An arginine projecting from a target helix was the most distinctive residue of this site, with aromatic, aliphatic and acidic binder side chains gathered around it. The target was a YbaK/aminoacyl-tRNA synthetase-associated domain-containing protein from Bacillaceae, and its partner was a 94-residue minibinder. Nothing here was measured: the structures and binding effects are a prediction model's presumably sensible guesses.

Target sequence: MREMPEVVESFDYLIRTQFSFDVDEWALSCIMDGLGEQQVNINAYFHSKTNDGTHLVKLVLGSSEAETSQDLQALRRVLRGYGLGFKERQVIQVVKLPAGKSGQLNDLFGALWCELQVESMYLGENTNVFLDTSDIERAIDILSDPVMFVCEKNC

Starting binder: GGDAEENAKFWADLADENKGEIKVEDFAGLSEELDYLLEIIKEKEIKLTSAYPDEDNPNNIILDFKSEDDEFELIVDSDPEKAIEKVIEWAESQ

Here is the predicted structure of the unmutated complex.
Amino acid sequence: MREMPEVVESFDYLIRTQFSFDVDEWALSCIMDGLGEQQVNINAYFHSKTNDGTHLVKLVLGSSEAETSQDLQALRRVLRGYGLGFKERQVIQVVKLPAGKSGQLNDLFGALWCELQVESMYLGENTNVFLDTSDIERAIDILSDPVMFVCEKNC
Amino acid sequence: GGDAEENAKFWADLADENKGEIKVEDFAGLSEELDYLLEIIKEKEIKLTSAYPDEDNPNNIILDFKSEDDEFELIVDSDPEKAIEKVIEWAESQ
Repeated sequence: MREMPEVVESFDYLIRTQFSFDVDEWALSCIMDGLGEQQVNINAYFHSKTNDGTHLVKLVLGSSEAETSQDLQALRRVLRGYGLGFKERQVIQVVKLPAGKSGQLNDLFGALWCELQVESMYLGENTNVFLDTSDIERAIDILSDPVMFVCEKNC
Repeated sequence: GGDAEENAKFWADLADENKGEIKVEDFAGLSEELDYLLEIIKEKEIKLTSAYPDEDNPNNIILDFKSEDDEFELIVDSDPEKAIEKVIEWAESQ
């Protein structure tokens, strides 16, 4: 158990489906067009070019409040249409972050990094924070605890 | 080389946790690759949970894999002789 150097208020959250896939530039552009044609909203998006010249994409579909099975199926169909494999997993969407308050990303990452792996962390609509972690159940326990502890560090 | 029905049965039998009956003359040359694939996915705790044709591209088959935290989908040629190396390479990268 961590010692208690700092305590912060817990966070509100939703559980969302993250898609991830590797893709080249033209196919990525075509996928985006395909989602637009089906009027599927992208709630959050992350993109990083890898060393082999492809792009790692992570995205969460739907509104800032919910996804539908129709949203998920639309992306699956578009990806299949281009012959692309993909991964789906559950991620945490942190919601209702106070506007104008600094240090919130520090509090989120600071609560987690000694307990689990934060595989990725990115922003979406309404400046919500998305967390892809190695242990979503443990992450939820930590973030929803009424008294949230921060990992010890010496800077 | 099998026909479409034989190819689909190969993948469906593989998705069943028990090896199905695979005709020796149709896929005899794949036994080493299949054994290796089964070893990799068992070691990585990944399971092939379903296999079904791609309705939009009938030469392809959709393979759904699942691990504890992740669901994966691969789209490969429905002919196991053409697809098995790509599936193995994917599995090795996980």

That arginine, Arg80, hydrogen-bonded to the binder's Tyr52, formed a salt bridge with its Glu73 and lay against its Ile62 and Ile75. The binder's third strand paired with a target strand through backbone hydrogen bonds, from Glu71 to target Glu88 and from Glu73 to target Phe86.

## Candidate 1: E71H

E71H came out behind the starting binder in the prediction. Glu71 had placed a negative charge near target Glu88, so removing it might have seemed helpful. The histidine variant could not be placed reliably, however, leaving no contacts to explain the loss.

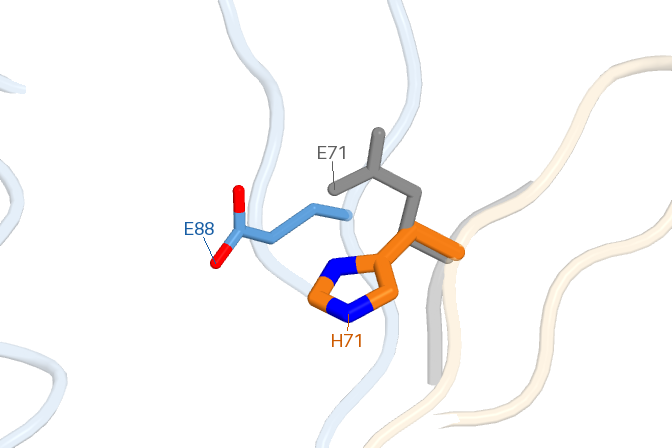
E71H beside target Glu88, with the old side chain gray, the new one orange and the target blue. Here and below, any dashes link polar atoms that lie close in one sampled model; only those that persist from model to model count as bonds in the text.

## Candidate 2: D69N

Predicted affinity rose with D69N, which became the working design. Both aspartate and asparagine at this loop position only brushed target Glu88, Arg89 and Ser134. Shedding a charge near Glu88 may have helped, but the contacts showed no clear cause.

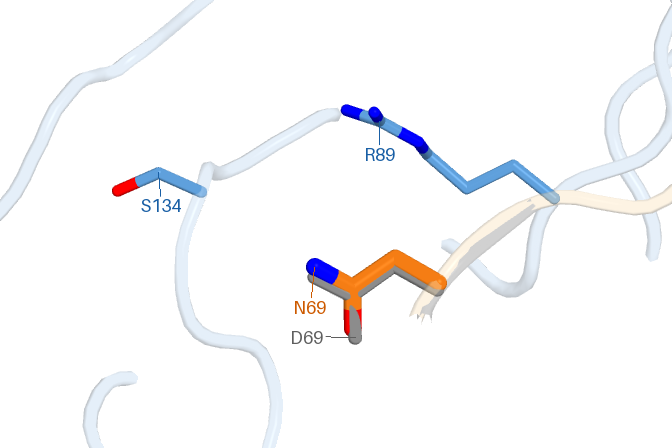
D69N with target Arg89 and Ser134.

## Candidate 3: N69D and I75T

Combining N69D with I75T made predicted binding weaker. Ile75, on the third strand, had rested against target Arg80 and Gly83, which the smaller, polar threonine scarcely reached. Binder Tyr52 lost its hydrogen bond to Arg80, while binder Lys86 gained one to the Gly83 backbone. Since the previous gain was also undone, threonine could not be blamed alone.

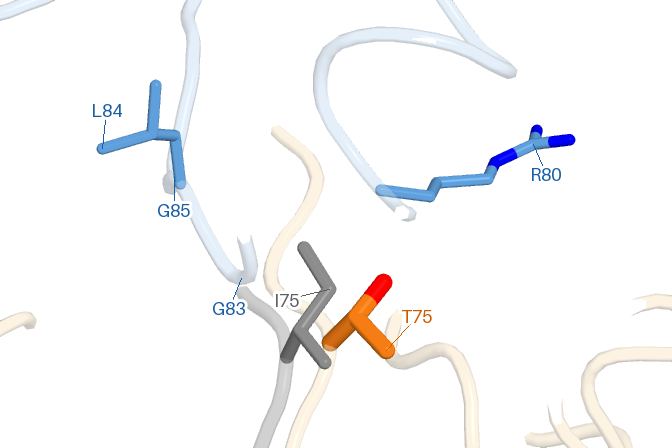
I75T with target Arg80, Gly83, Leu84 and Gly85.

## Candidate 4: D70R and E71N

With D70R and E71N, predicted affinity fell sharply. Binder Asp70 had lain against target Lys87 and formed a salt bridge with target Arg89. An arginine between those positive residues would plausibly be repelled, but no dependable complex emerged, and Asn71 may have contributed.

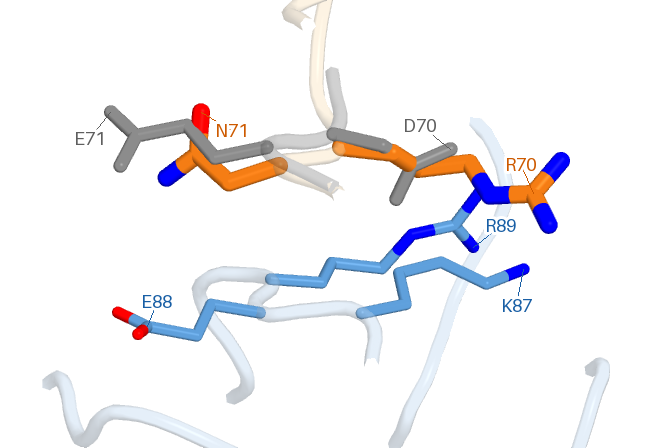
D70R and E71N overlaid on the earlier design's pose, with target Lys87, Glu88 and Arg89.

## Candidate 5: K9S and D70N

The pair K9S and D70N came out far behind in the prediction. Its placement on the target was uncertain. Lys9, in the binder's first helix, had made no lasting target contact, so losing Asp70's charge opposite target Arg89 was the likelier cause.

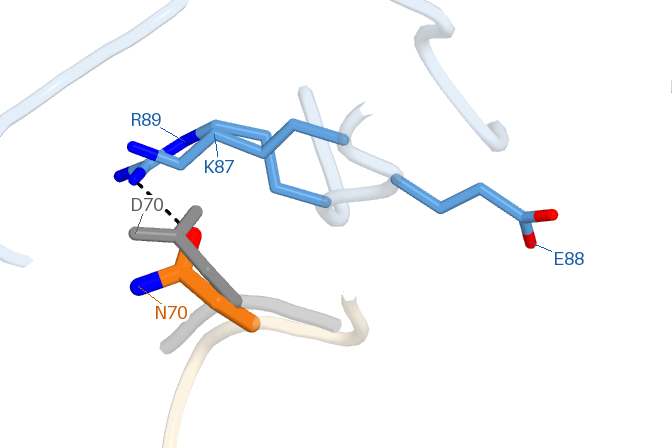
D70N with target Lys87, Glu88 and Arg89.

## Candidate 6: I75V

I75V left predicted affinity about level and was not kept. The shorter valine gave up target Gly83 but stayed against target Arg80, and binder Asn69 gained a hydrogen bond to the backbone of target Ser134. A small branched hydrocarbon apparently sufficed here.

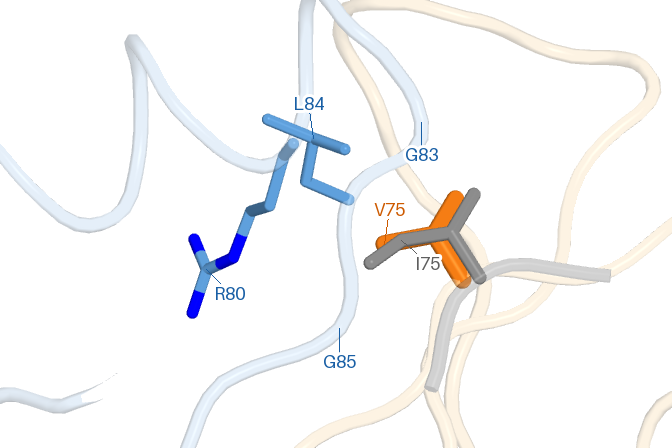
I75V with target Arg80, Gly83, Leu84 and Gly85.

## Candidate 7: D70E and E73R

Predicted binding was much weaker after D70E and E73R. One replacement lengthened the acid paired with target Arg89, and the other reversed the charge facing target Arg80. Either could have broken a salt bridge, but there was no trustworthy pose to check.

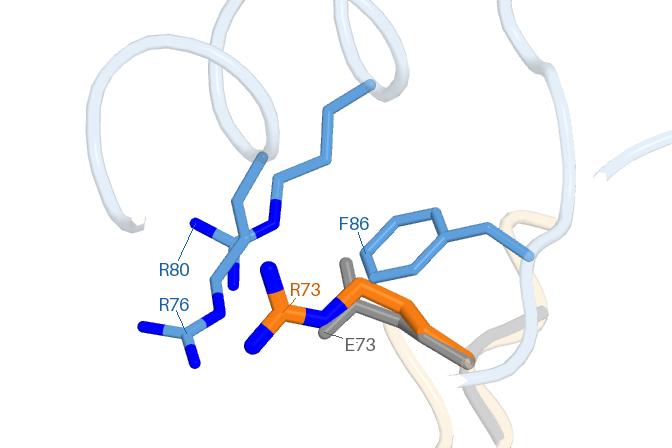
E73R superimposed on the earlier design's pose, with target Arg76, Arg80 and Phe86.

## Candidate 8: I41L and E71R

I41L with E71R came out ahead in the prediction, and both joined Asn69 in the working design. Arg71 kept the backbone hydrogen bond to target Glu88 and exchanged a like-charge encounter for packing and a salt bridge. That probably outweighed its proximity to target Arg76 and Arg80. Position 41, in the binder's second helix, had no persistent target contact with either side chain, though its effect was not tested separately.

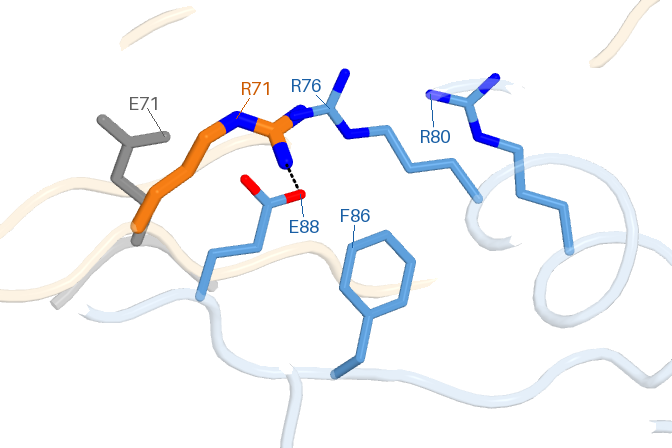
E71R with target Arg76, Arg80, Phe86 and Glu88.

## Candidate 9: E73L and K86Q

E73L and K86Q together brought a large fall in predicted affinity. Leu73 preserved the strand pairing and touched target Arg80 and Phe86, but could not form the salt bridge. In the binder's third helix, Lys86 had only grazed target Gly83, making the lost acid the stronger suspect. New contact between binder Ile75 and target Leu84 did not compensate.

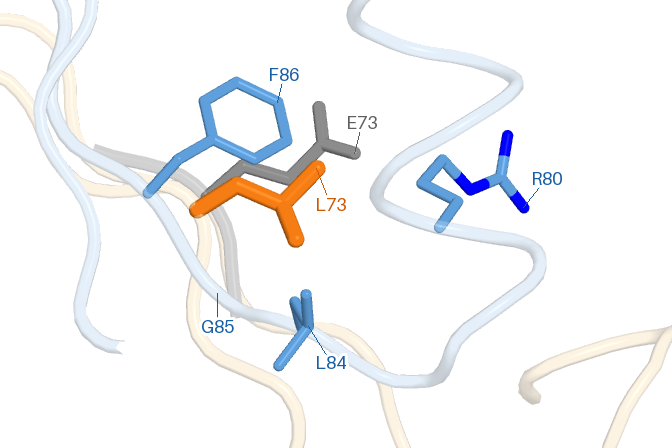
E73L with target Arg80, Leu84, Gly85 and Phe86.

## Candidate 10: F72D

Predicted binding was essentially unchanged by F72D, so the working design retained Phe72. The aspartate still lay against target Lys87 and added a salt bridge to it, as did binder Asp70, while binder Gln94 supplied a hydrogen bond. Such exposed polar contacts compete with water, and may only have offset the loss of the ring.

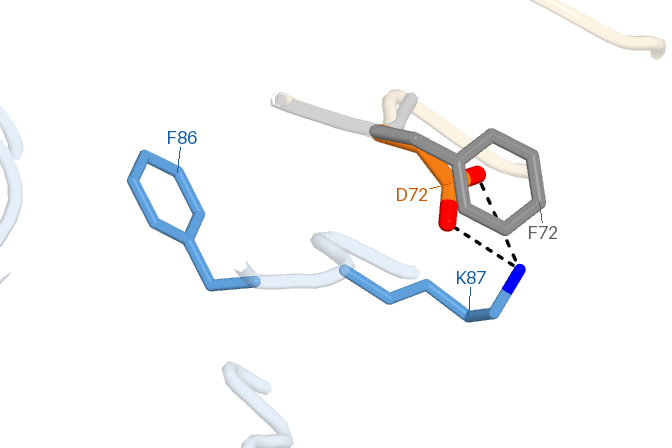
F72D with target Phe86 and Lys87.

## Candidate 11: R71Y

R71Y weakened predicted binding. Tyrosine kept the backbone hydrogen bond and settled against target Phe86 and Glu88, but the salt bridge to Glu88 disappeared. This single replacement suggested that opposite charge was worth more here than aromatic packing.

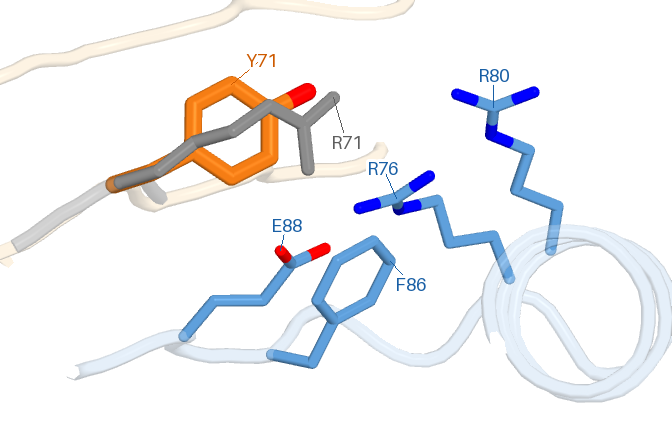
R71Y with target Arg76, Arg80, Phe86 and Glu88.

## Candidate 12: I75H

Predicted affinity fell with I75H. Histidine maintained contact with target Arg80 and Gly83 and also reached Leu84, while binder Glu73 added packing against Arg80. The contacts did not account for the decline, though a polar ring may suit this spot less well than isoleucine or valine.

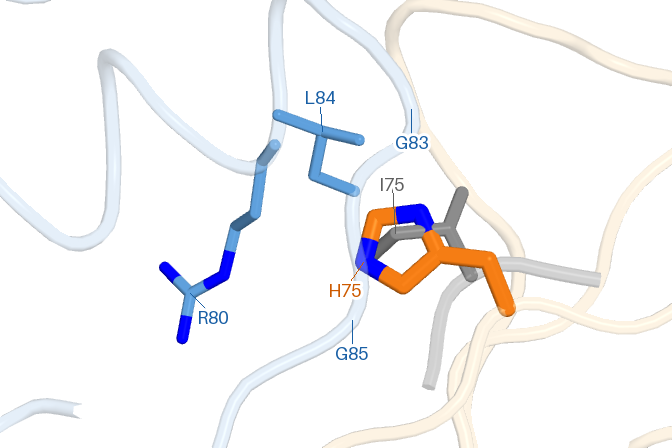
I75H with target Arg80, Gly83, Leu84 and Gly85.

## Candidate 13: D70S and R71E

The candidate carrying D70S and R71E finished far behind in the prediction. Ser70 offered target Arg89 a hydrogen bond in place of a salt bridge, and Glu71 again faced the like charge of target Glu88. Binder Ile75 also came away from target Arg80. Losing the neighbouring charge pairs probably did the damage, in unknown shares.

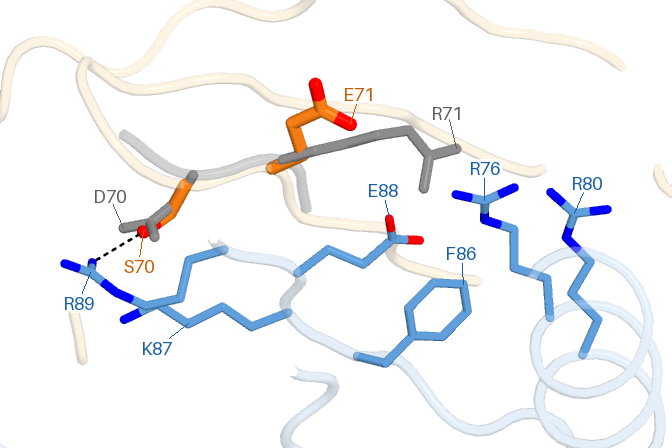
R71E and D70S with target Arg76, Arg80, Phe86, Lys87, Glu88 and Arg89.

## Candidate 14: F72Q and E73I

F72Q plus E73I lowered predicted affinity. Gln72 stayed against target Lys87 and hydrogen-bonded to the backbone of target Phe86, while Ile73 kept the strand pairing but lost the salt bridge to target Arg80. Binder Ile75 traded Arg80 for target Leu84, and binder Asp70 and Gln94 gained polar contacts with Lys87. The additions apparently could not make up for the losses at Arg80.

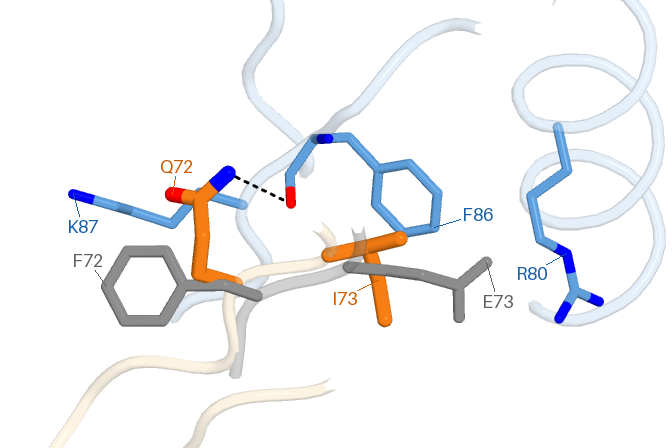
E73I and F72Q with target Arg80, Phe86 and Lys87.

## Candidate 15: F72L and I75V

Predicted binding was stronger with F72L and I75V, and both were kept. Leu72 took over the contact with target Lys87. Val75 stayed against target Arg80 but no longer packed against target Gly83, whose backbone accepted a hydrogen bond from binder Lys86. Valine's earlier neutral result hinted at a role for leucine, but that was a different background, so the gain belonged to the pair.

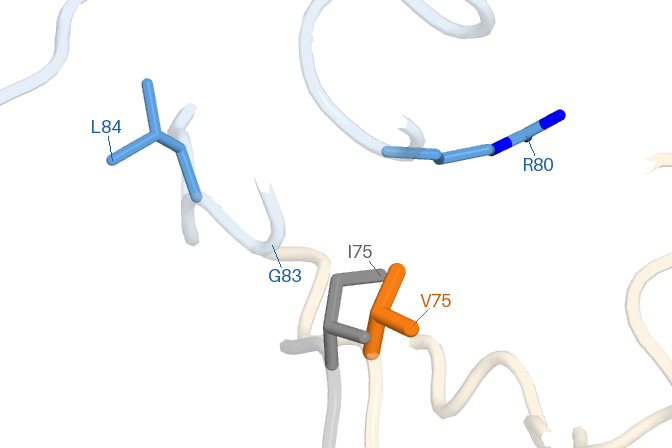
I75V with target Arg80, Gly83 and Leu84.

## What the predictions favored

Candidate 15 was the best overall, far ahead of the starting binder in the prediction. It carried I41L, D69N, E71R, F72L and I75V.

Final binder: GGDAEENAKFWADLADENKGEIKVEDFAGLSEELDYLLEILKEKEIKLTSAYPDEDNPNNIILDFKSENDRLELVVDSDPEKAIEKVIEWAESQ

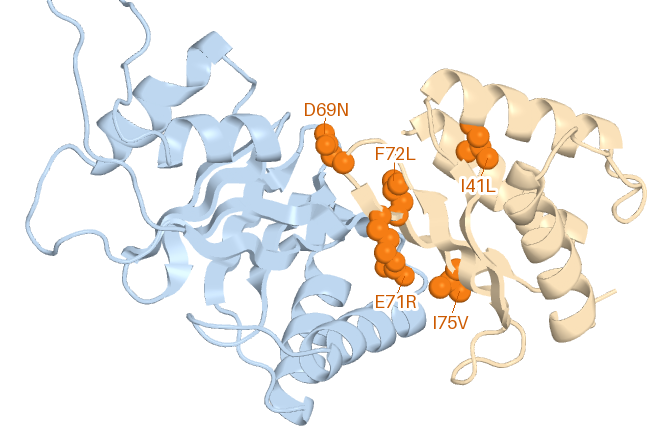
The final complex, with the target pale blue, the binder pale orange and side chains that differ from the start as orange spheres.

The predictions favored a binder strand paired with target Phe86 and Glu88 and matched to the surrounding charges: Asp70 facing target Arg89, Arg71 facing target Glu88, and Glu73 facing target Arg80. Binder Tyr52 and Ile62 also held Arg80, and binder Asp56 paired with target Arg77, though none of these binder residues was varied.

Around that core, the binder did best with neutral asparagine at 69, leucine at 72 and a compact aliphatic residue at 75. Position 72 also tolerated phenylalanine or aspartate.

The predictions argued against histidine at 75, and against glutamate, histidine or tyrosine at 71. Every candidate that replaced Asp70 or Glu73 lost ground, although always alongside another replacement, so the safest reading was to keep both acids and avoid trading their salt bridges for packing or neutral hydrogen bonds.